# Substitutions in a minibinder against a TPM domain

A tyrosine stands among the aliphatic side chains of a helix in the target, a TPM domain-containing protein from Spirochaetales. Nearby lie a hydrophobic strand and a second helix bearing glutamates.

Target sequence: MKKSLTLRILLGLIISLGRIFQIASLEVPPLSGYVNDNARLLSSSESSQIENYLAAVENSSGAQIVLLTIPSLEGDSLESFSIRVAEKWALGQSDRDDGILLLVAFI

Starting binder, 75 residues: QNDDDYDYYYEEEGEIVSKKGNVPTIFILAVSKKKGKPKKKFKKKKPTPYEKIAIKLAEKLADWVADILLKKLNQ

Structure prediction before any mutation:
């Protein structure tokens, strides 16, 4: 699993470069919690379980991990949008160890 | 030159394999803010031991989400 995710980083970068041709700037949604399921991919039960997990992760490790799902990048760059999200949501701005964004997006 | 506002130490992108249609992309962006640098910029670095733990926890979440989505996409 980790190796397949690492291999796909290169593929995603290539796809993103090809998509930059249409310069679009997707608006960053408001932060609502650890789970921000804007693509409506999760049931309320699944969302609650993940929320509890991420809260426990932050409490025990100091890692601020936030999930964002969006239904479409609308031609925006995956990398550019991810950075704008991290900035707007102030991920990693406290004296905590890390901010991590998990983004699930449809192209 | 190297005056980035954010240091990131890990970037991972994966596609959820699907038999049909649109496939979401899962992207992990790990960031830590450098003290005294208000600018935002993307810079790759080697993660510390604490950052590696955080990345592992994020990868477990990614697997969990991917499993949920694959089950729903295969309905």
């Amino acid at each position: 699993m980790k190796k397949s995710l690492t291999l796909r980083i290169l593929l995603g970068l290539i796809i993103s470069l090809g998509r930059i041709f249409q310069i679009a700037s997707l608006e960053v949604p408001p932060l609502s919690g650890y789970v921000n399921d804007n693509a409506r991919l999760l049931s309320s039960s699944e969302s609650s379980q993940i929320e509890n997990y991420l809260a426990a992760v932050e409490n025990s490790s100091g890692a601020q991990i936030v999930l964002l799902t969006i239904p479409s990048l609308e031609g925006d760059s995956l990398e550019s949008f991810s950075i704008r999200v991290a900035e707007k949501w102030a991920l990693g701005q406290s004296d905590r160890d890390d901010g991590i964004l998990l983004l699930v997006a449809f192209i | 030159q190297n005056d980035d506002d954010y240091d990131y130490y890990y970037e991972e992108e994966g596609e959820i394999v699907s038999k049909k249609g649109n496939v979401p992309t899962i992207f992990i962006l790990a960031v830590s803010k450098k003290k005294g640098k208000p600018k935002k910029k993307f810079k790759k670095k080697k993660p510390t031991p604490y950052e590696k733990i955080a990345i592992k926890l994020a990868e477990k979440l990614a697997d969990w989400v991917a499993d949920i989505l694959l089950k729903k996409l295969n309905q």

The binder pairs its second strand with target residues Gly99 to Ala105 and lays its helix against that tyrosine, Tyr53. All structures and outcomes here are computed rather than measured. Each step modifies the best design so far, and only improvements are carried forward.

## A30D/V31M/A54Y

In the binder's second strand, Ala30 grazes target Gly99 and Ile100, and Val31 pairs with Gly99; helical Ala54 meets target Asp98. This variant is predicted to bind more loosely. It cannot be placed reliably, so contacts do not explain the loss.

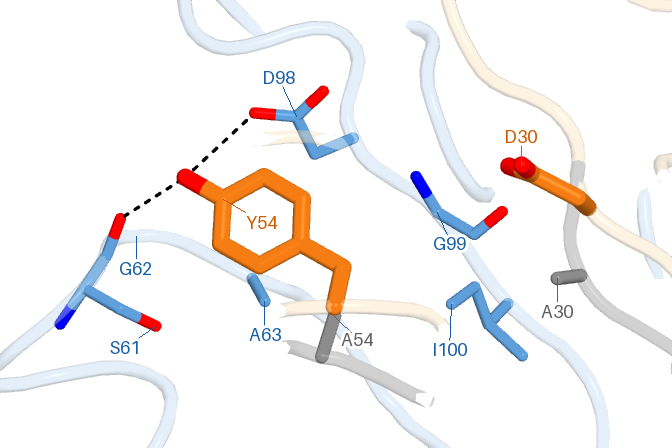
A54Y and A30D near target Asp98, Gly99 and Ile100, with old side chains gray, new ones orange and target residues blue. In every panel, a dashed line is a polar contact in that particular model; only those that persist from model to model count as bonds in the text.

## P24I/L29W/A30F

Along the same strand, Pro24 touches target Phe106, and Leu29, beside Ala30, touches target Ser82 and Ile83. Predicted binding resembles that of the starting design. In a shifted pose, Ile24 keeps its partner, Trp29 hydrogen-bonds to Ser82, and Phe30 reaches target Asp98 and Ile100, suggesting room for larger residues.

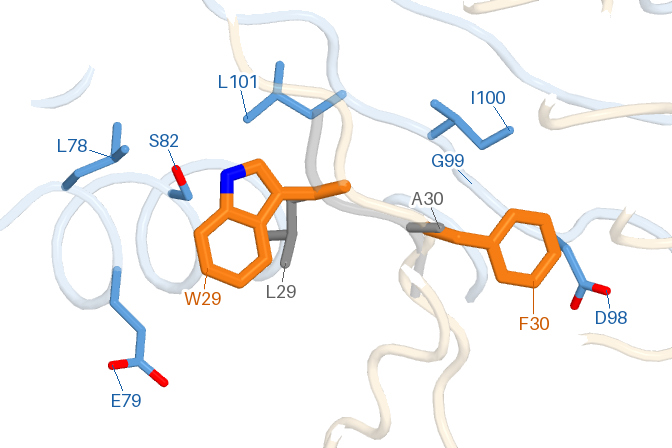
L29W and A30F with target Glu79, Ser82, Asp98 and Ile100.

## Y10H/E15Q

Neither Tyr10 nor Glu15, in the binder's first strand, has a steady partner. The model suggests that these substitutions leave affinity where it was. His10 hydrogen-bonds to target Glu79, but binder Leu57 loses its contacts, perhaps offsetting the gain.

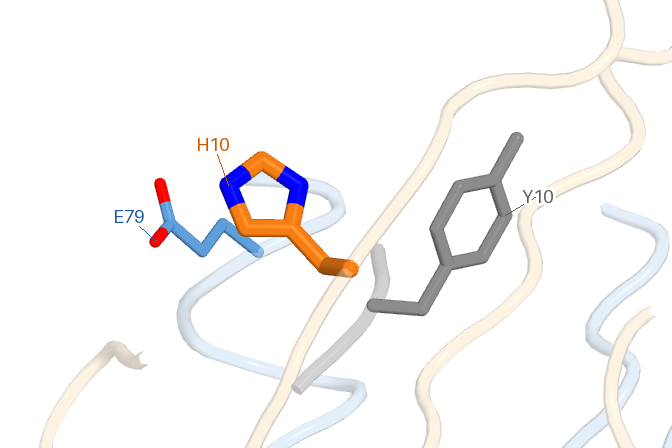
Y10H beside target Glu79, with the old binder laid onto the new pose.

## S32D/E51K/A62H

Binder Ser32 skims target Asp97 and Asp98, Glu51 lies near the like-charged Asp98, and Ala62 meets target Leu102. With these substitutions, binding is expected to stay flat. Lys51 contacts Asp98, plausibly easing repulsion, while Asp32 disengages and His62 only brushes Leu102.

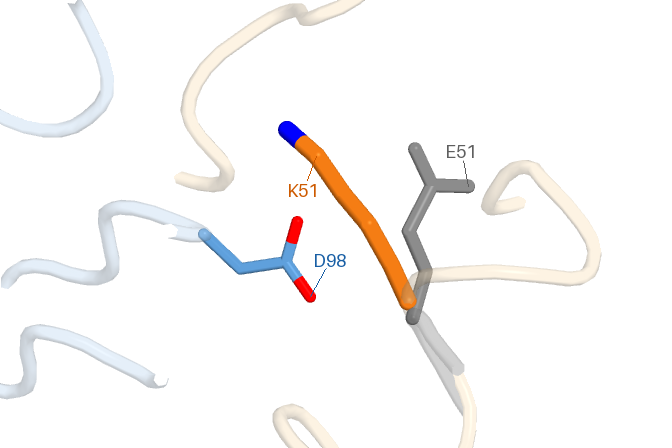
E51K beside target Asp98.

## L57A/L69F

On the binder helix, Leu57 contacts target Tyr53 and Val57, and Leu69 contacts target Leu41. The variant is predicted to bind much like the starting design. Ala57 loses a backbone hydrogen bond to Tyr53 while Phe69 adds target Phe106, possibly an even trade.

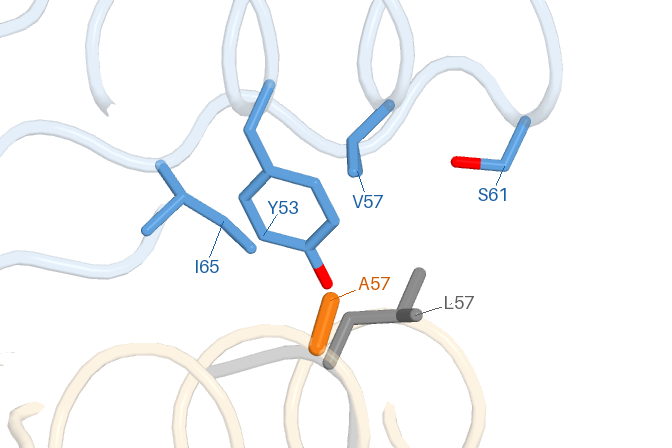
L57A with target Tyr53, Val57, Ser61 and Ile65.

## E13P/E15H

Binder Glu13 grazes target Leu78, and Glu15 has no lasting contact. Computed binding is similar to that of the best design so far. Pro13 settles against Leu78 and His15 remains free, suggesting that both positions are peripheral.

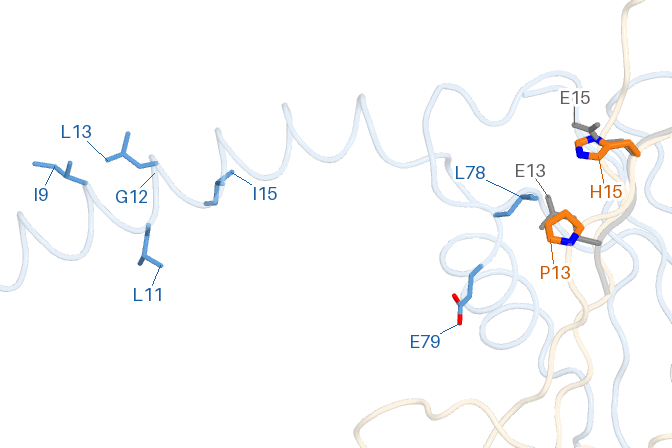
E13P and E15H with target residues including Leu78 and Glu79.

## E12Q/L29F

Binder Glu12 lacks a steady partner, while Leu29 rests on target Ser82 and Ile83. Modelled affinity stays about where it was. The pose shifts, Gln12 meets Ile83, and Phe29 contacts target Leu78, Ser82, Leu101 and Leu103. Broader contact alone apparently brings no advantage.

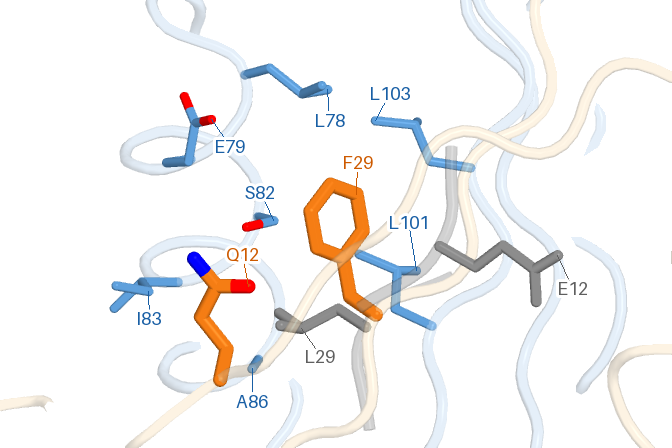
L29F and E12Q with target Leu78, Ser82, Ile83, Leu101 and Leu103.

## E51Q/L69V

Toward opposite ends of the binder helix, Glu51 faces target Asp98 and Leu69 touches target Leu41. With both replaced, binding is predicted to go up, and the pair is carried forward.

Gln51 removes the like-charge pairing, Val69 retains Leu41, and a shifted pose brings binder Tyr8 and Tyr10 onto target Glu79. Reduced repulsion may contribute, but earlier variants relieved it without benefit, and neither substitution is tested alone.

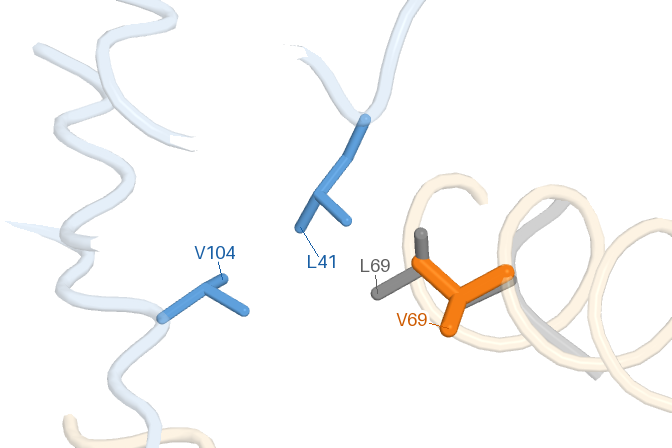
L69V with target Leu41 and Val104.

## L29A/A58L

Binder Leu29 covers target Ser82 and Ile83, and Ala58 sits against target Ile65. This variant is predicted to bind far more loosely, and its placement is uncertain. Ala29 may leave a cavity that leucine and the aromatics fill, or Leu58 may crowd the helix interface.

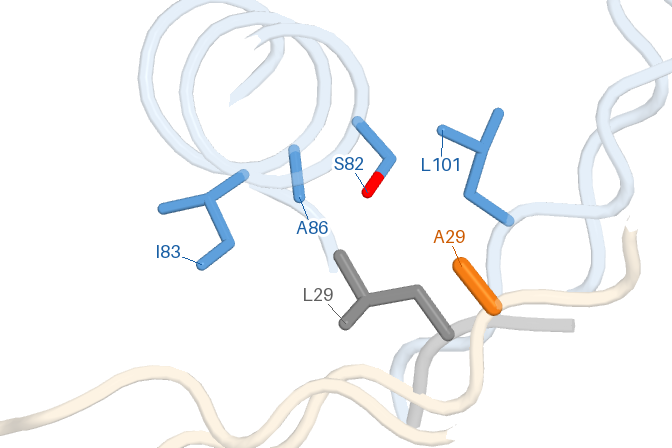
L29A with target Ser82, Ile83, Ala86 and Leu101.

## K33R/A54P/V65H

Binder Lys33 hydrogen-bonds to the target backbone from Ala90 to Gly92; Ala54 and Val65 touch target Ile100 and Leu67, respectively. Predicted binding trails the best design so far by a wide margin. No reliable arrangement emerges, although proline could distort the helix and polar histidine may suit a leucine surface poorly.

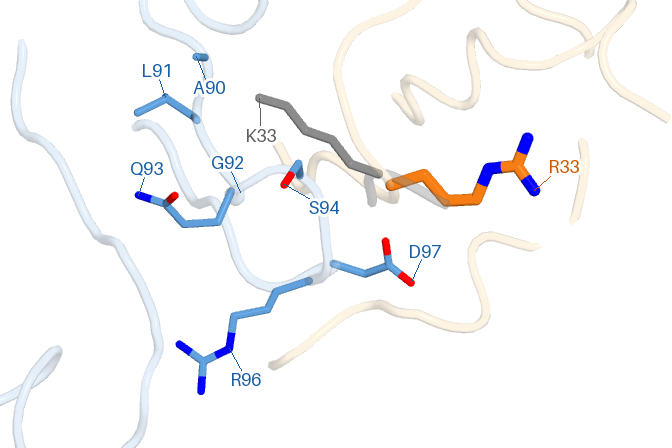
K33R with target Ala90 through Ser94, Arg96 and Asp97.

## Y10F/F27L

Binder Tyr10 lies against target Glu79, and Phe27 against target Leu78. The model suggests essentially unchanged affinity. Both replacements keep those partners, so neither the hydroxyl at position 10 nor the ring at 27 seems essential.

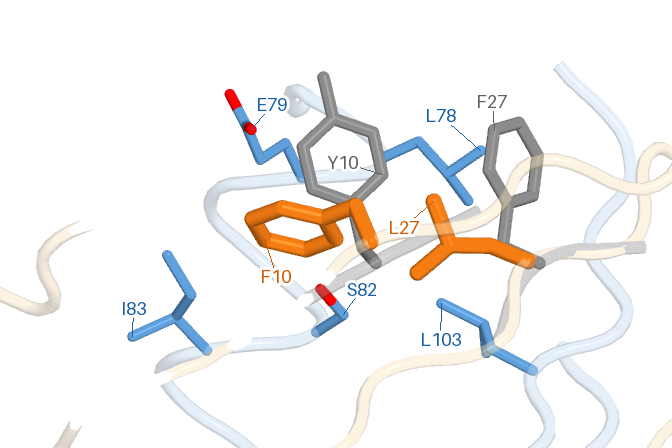
F27L and Y10F with target Leu78, Glu79 and Leu103.

## V23F/I68W

Binder Val23 brushes target Phe106, while Ile68 fits against target Leu42 and Glu46. With both enlarged, binding is expected to fall sharply. Crowding is plausible, but without a dependable pose it cannot be traced to either ring.

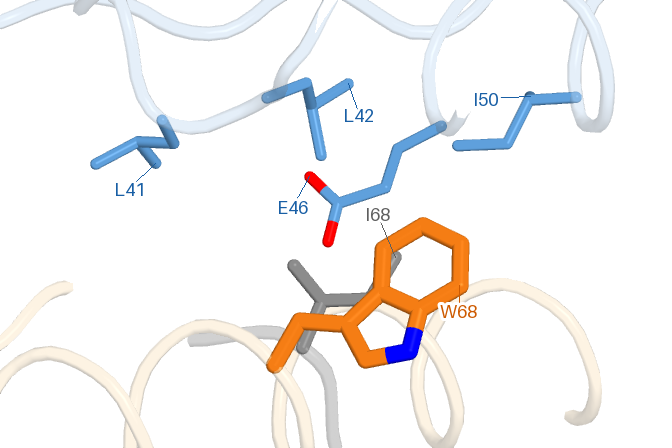
I68W with target Leu41, Leu42, Glu46 and Ile50.

## P24V/F27S/K72A

Binder Pro24 touches target Val104 and Phe106, Phe27 touches target Leu78, and Lys72 bonds to the target's Leu41 backbone and Glu46 carboxylate. The variant is predicted to bind far more tightly, and all three substitutions are kept.

Ser27 gives up Leu78 but still pairs with target Leu103, and Ala72 loses the salt bridge. Val24 retains Phe106, while neighbouring Val23 gains backbone pairing with target Ile107. Valine suits strands better than proline and may help extend the sheet, although its contribution is not isolated and the earlier variant containing Ile24 brought no gain.

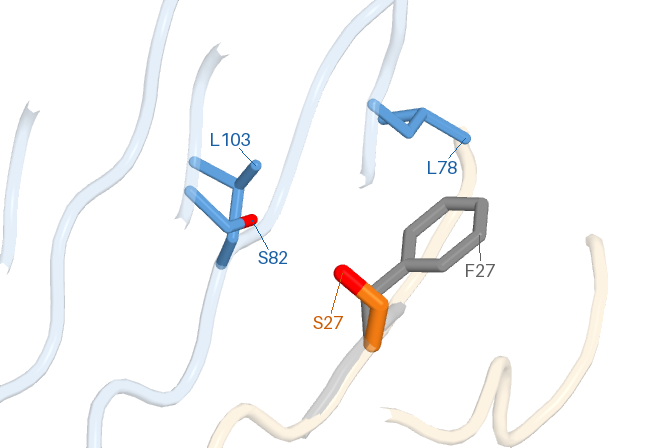
F27S with target Leu78, Ser82 and Leu103.

## A30L/P38S

Binder Ala30 scarcely reaches target Gly99 and Ile100, and loop residue Pro38 has no steady partner. Predicted binding surpasses that of the best design so far, so both substitutions are retained.

Leu30 rests on Ile100, while Ser38 stays free. Binder Lys33 and Lys41 gain salt bridges to target Asp95 and Glu87, respectively, and Gln51 hydrogen-bonds to target Asp98. Covering Ile100 may help, though Phe30 also reached it in a variant that gained nothing.

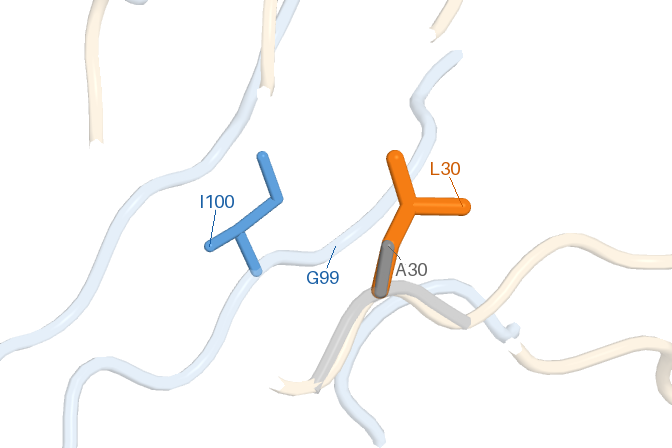
A30L with target Gly99 and Ile100.

## T25R/K46E/A54E

Binder Thr25 contacts target Leu78 and Ile107, Lys46 is unengaged, and Ala54 skims target Ala63, Ile65 and Ile100. Modelled affinity remains about the same. Arg25 preserves its contacts, and binder Glu46 stays free. Glu54 meets Ala63 but also target Asp98, so repulsion may cancel the added packing.

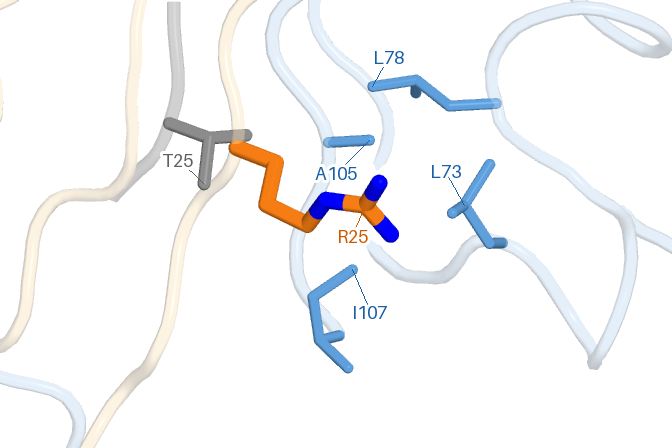
T25R with target Leu73, Leu78, Ala105 and Ile107.

## T25Y/V31Y/K41N

Binder Thr25 touches target Leu78 and Ile107, Val31 meets target Gly92, and Lys41 bridges to target Glu87. With these substitutions, binding is predicted to drop steeply. Both tyrosines keep their backbone pairing, but Tyr25 turns to target Leu73 and Tyr31 to target Ala86 and Glu87. The salt bridges from binder positions 33 and 41 disappear, which may explain part of the loss.

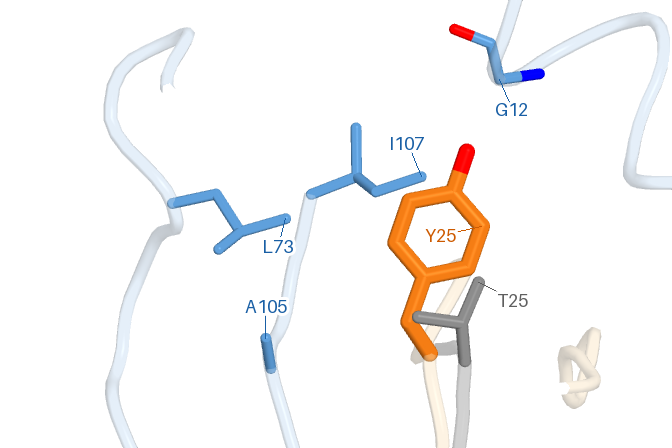
T25Y with target Leu73, Ala105 and Ile107, the old binder laid onto the new pose.

## T25I/I26E/L61I

Binder Thr25 pairs with target Ala105, Ile26 covers target Leu102 and Val104, and Leu61 meets target Ile50, Leu54 and Leu102. The variant is predicted to bind far more loosely. Ile61 stays engaged, but Ile25 and Glu26 only graze the target, and pairing with its Ala105 and Ile107 is lost. A carboxylate facing this hydrophobic strand is a likely, though unisolated, cause.

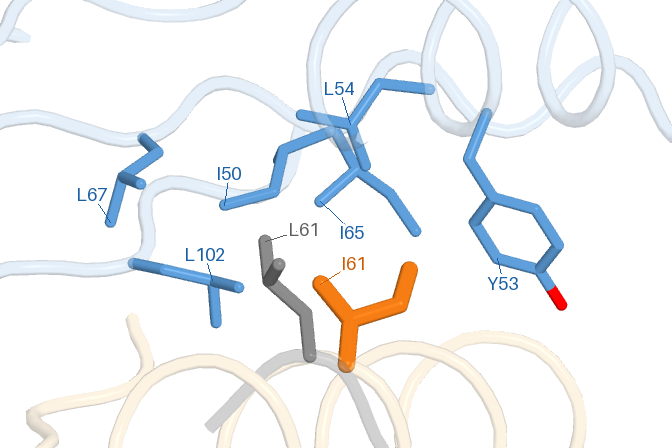
L61I with target Ile50, Tyr53, Leu54, Ile65 and Leu102.

## The design carrying P24V/F27S/A30L/P38S/E51Q/L69V/K72A

The best design overall has a confidently modelled interface and is predicted to bind far more tightly than the starting design.

Final sequence: QNDDDYDYYYEEEGEIVSKKGNVVTISILLVSKKKGKSKKKFKKKKPTPYQKIAIKLAEKLADWVADIVLKALNQ

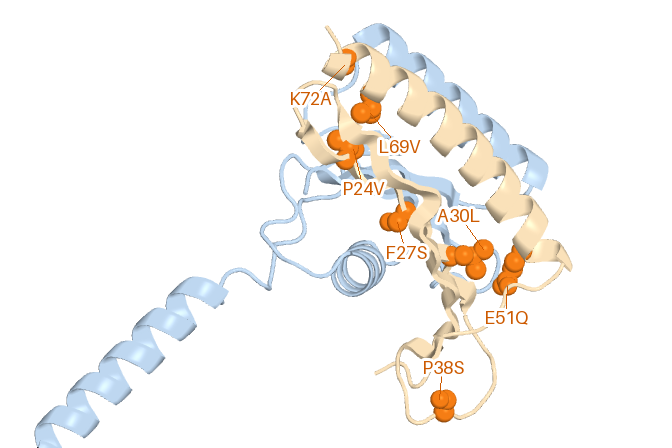
The final complex, with the target pale blue, the binder pale orange and substituted side chains as orange spheres.

The predictions favor a binder strand whose residues 23 to 31 pair with the target backbone from Ile107 to Gly99. Its hydrophobic side chains cover the target: Val24 on Phe106, Ile26 and Ile28 on Leu102, Leu29 on Ile83, and Leu30 on Ile100. Serine suffices at binder position 27.

On the binder helix, they favor small residues at 58 and 62 and nonpolar Leu61, Trp64, Val65 and Ile68, with Trp64 against target Tyr53. Around this core, the target's acidic Glu79, Glu87, Asp95 and Asp98 suit lysines or neutral hydrogen-bond donors.

The cautions all rest on combined substitutions. The predictions disfavor variants that put acids at binder positions 26 or 30, shrink Leu29, enlarge positions 23, 31, 58 or 68, or bring proline at 54 and histidine at 65 into the helix.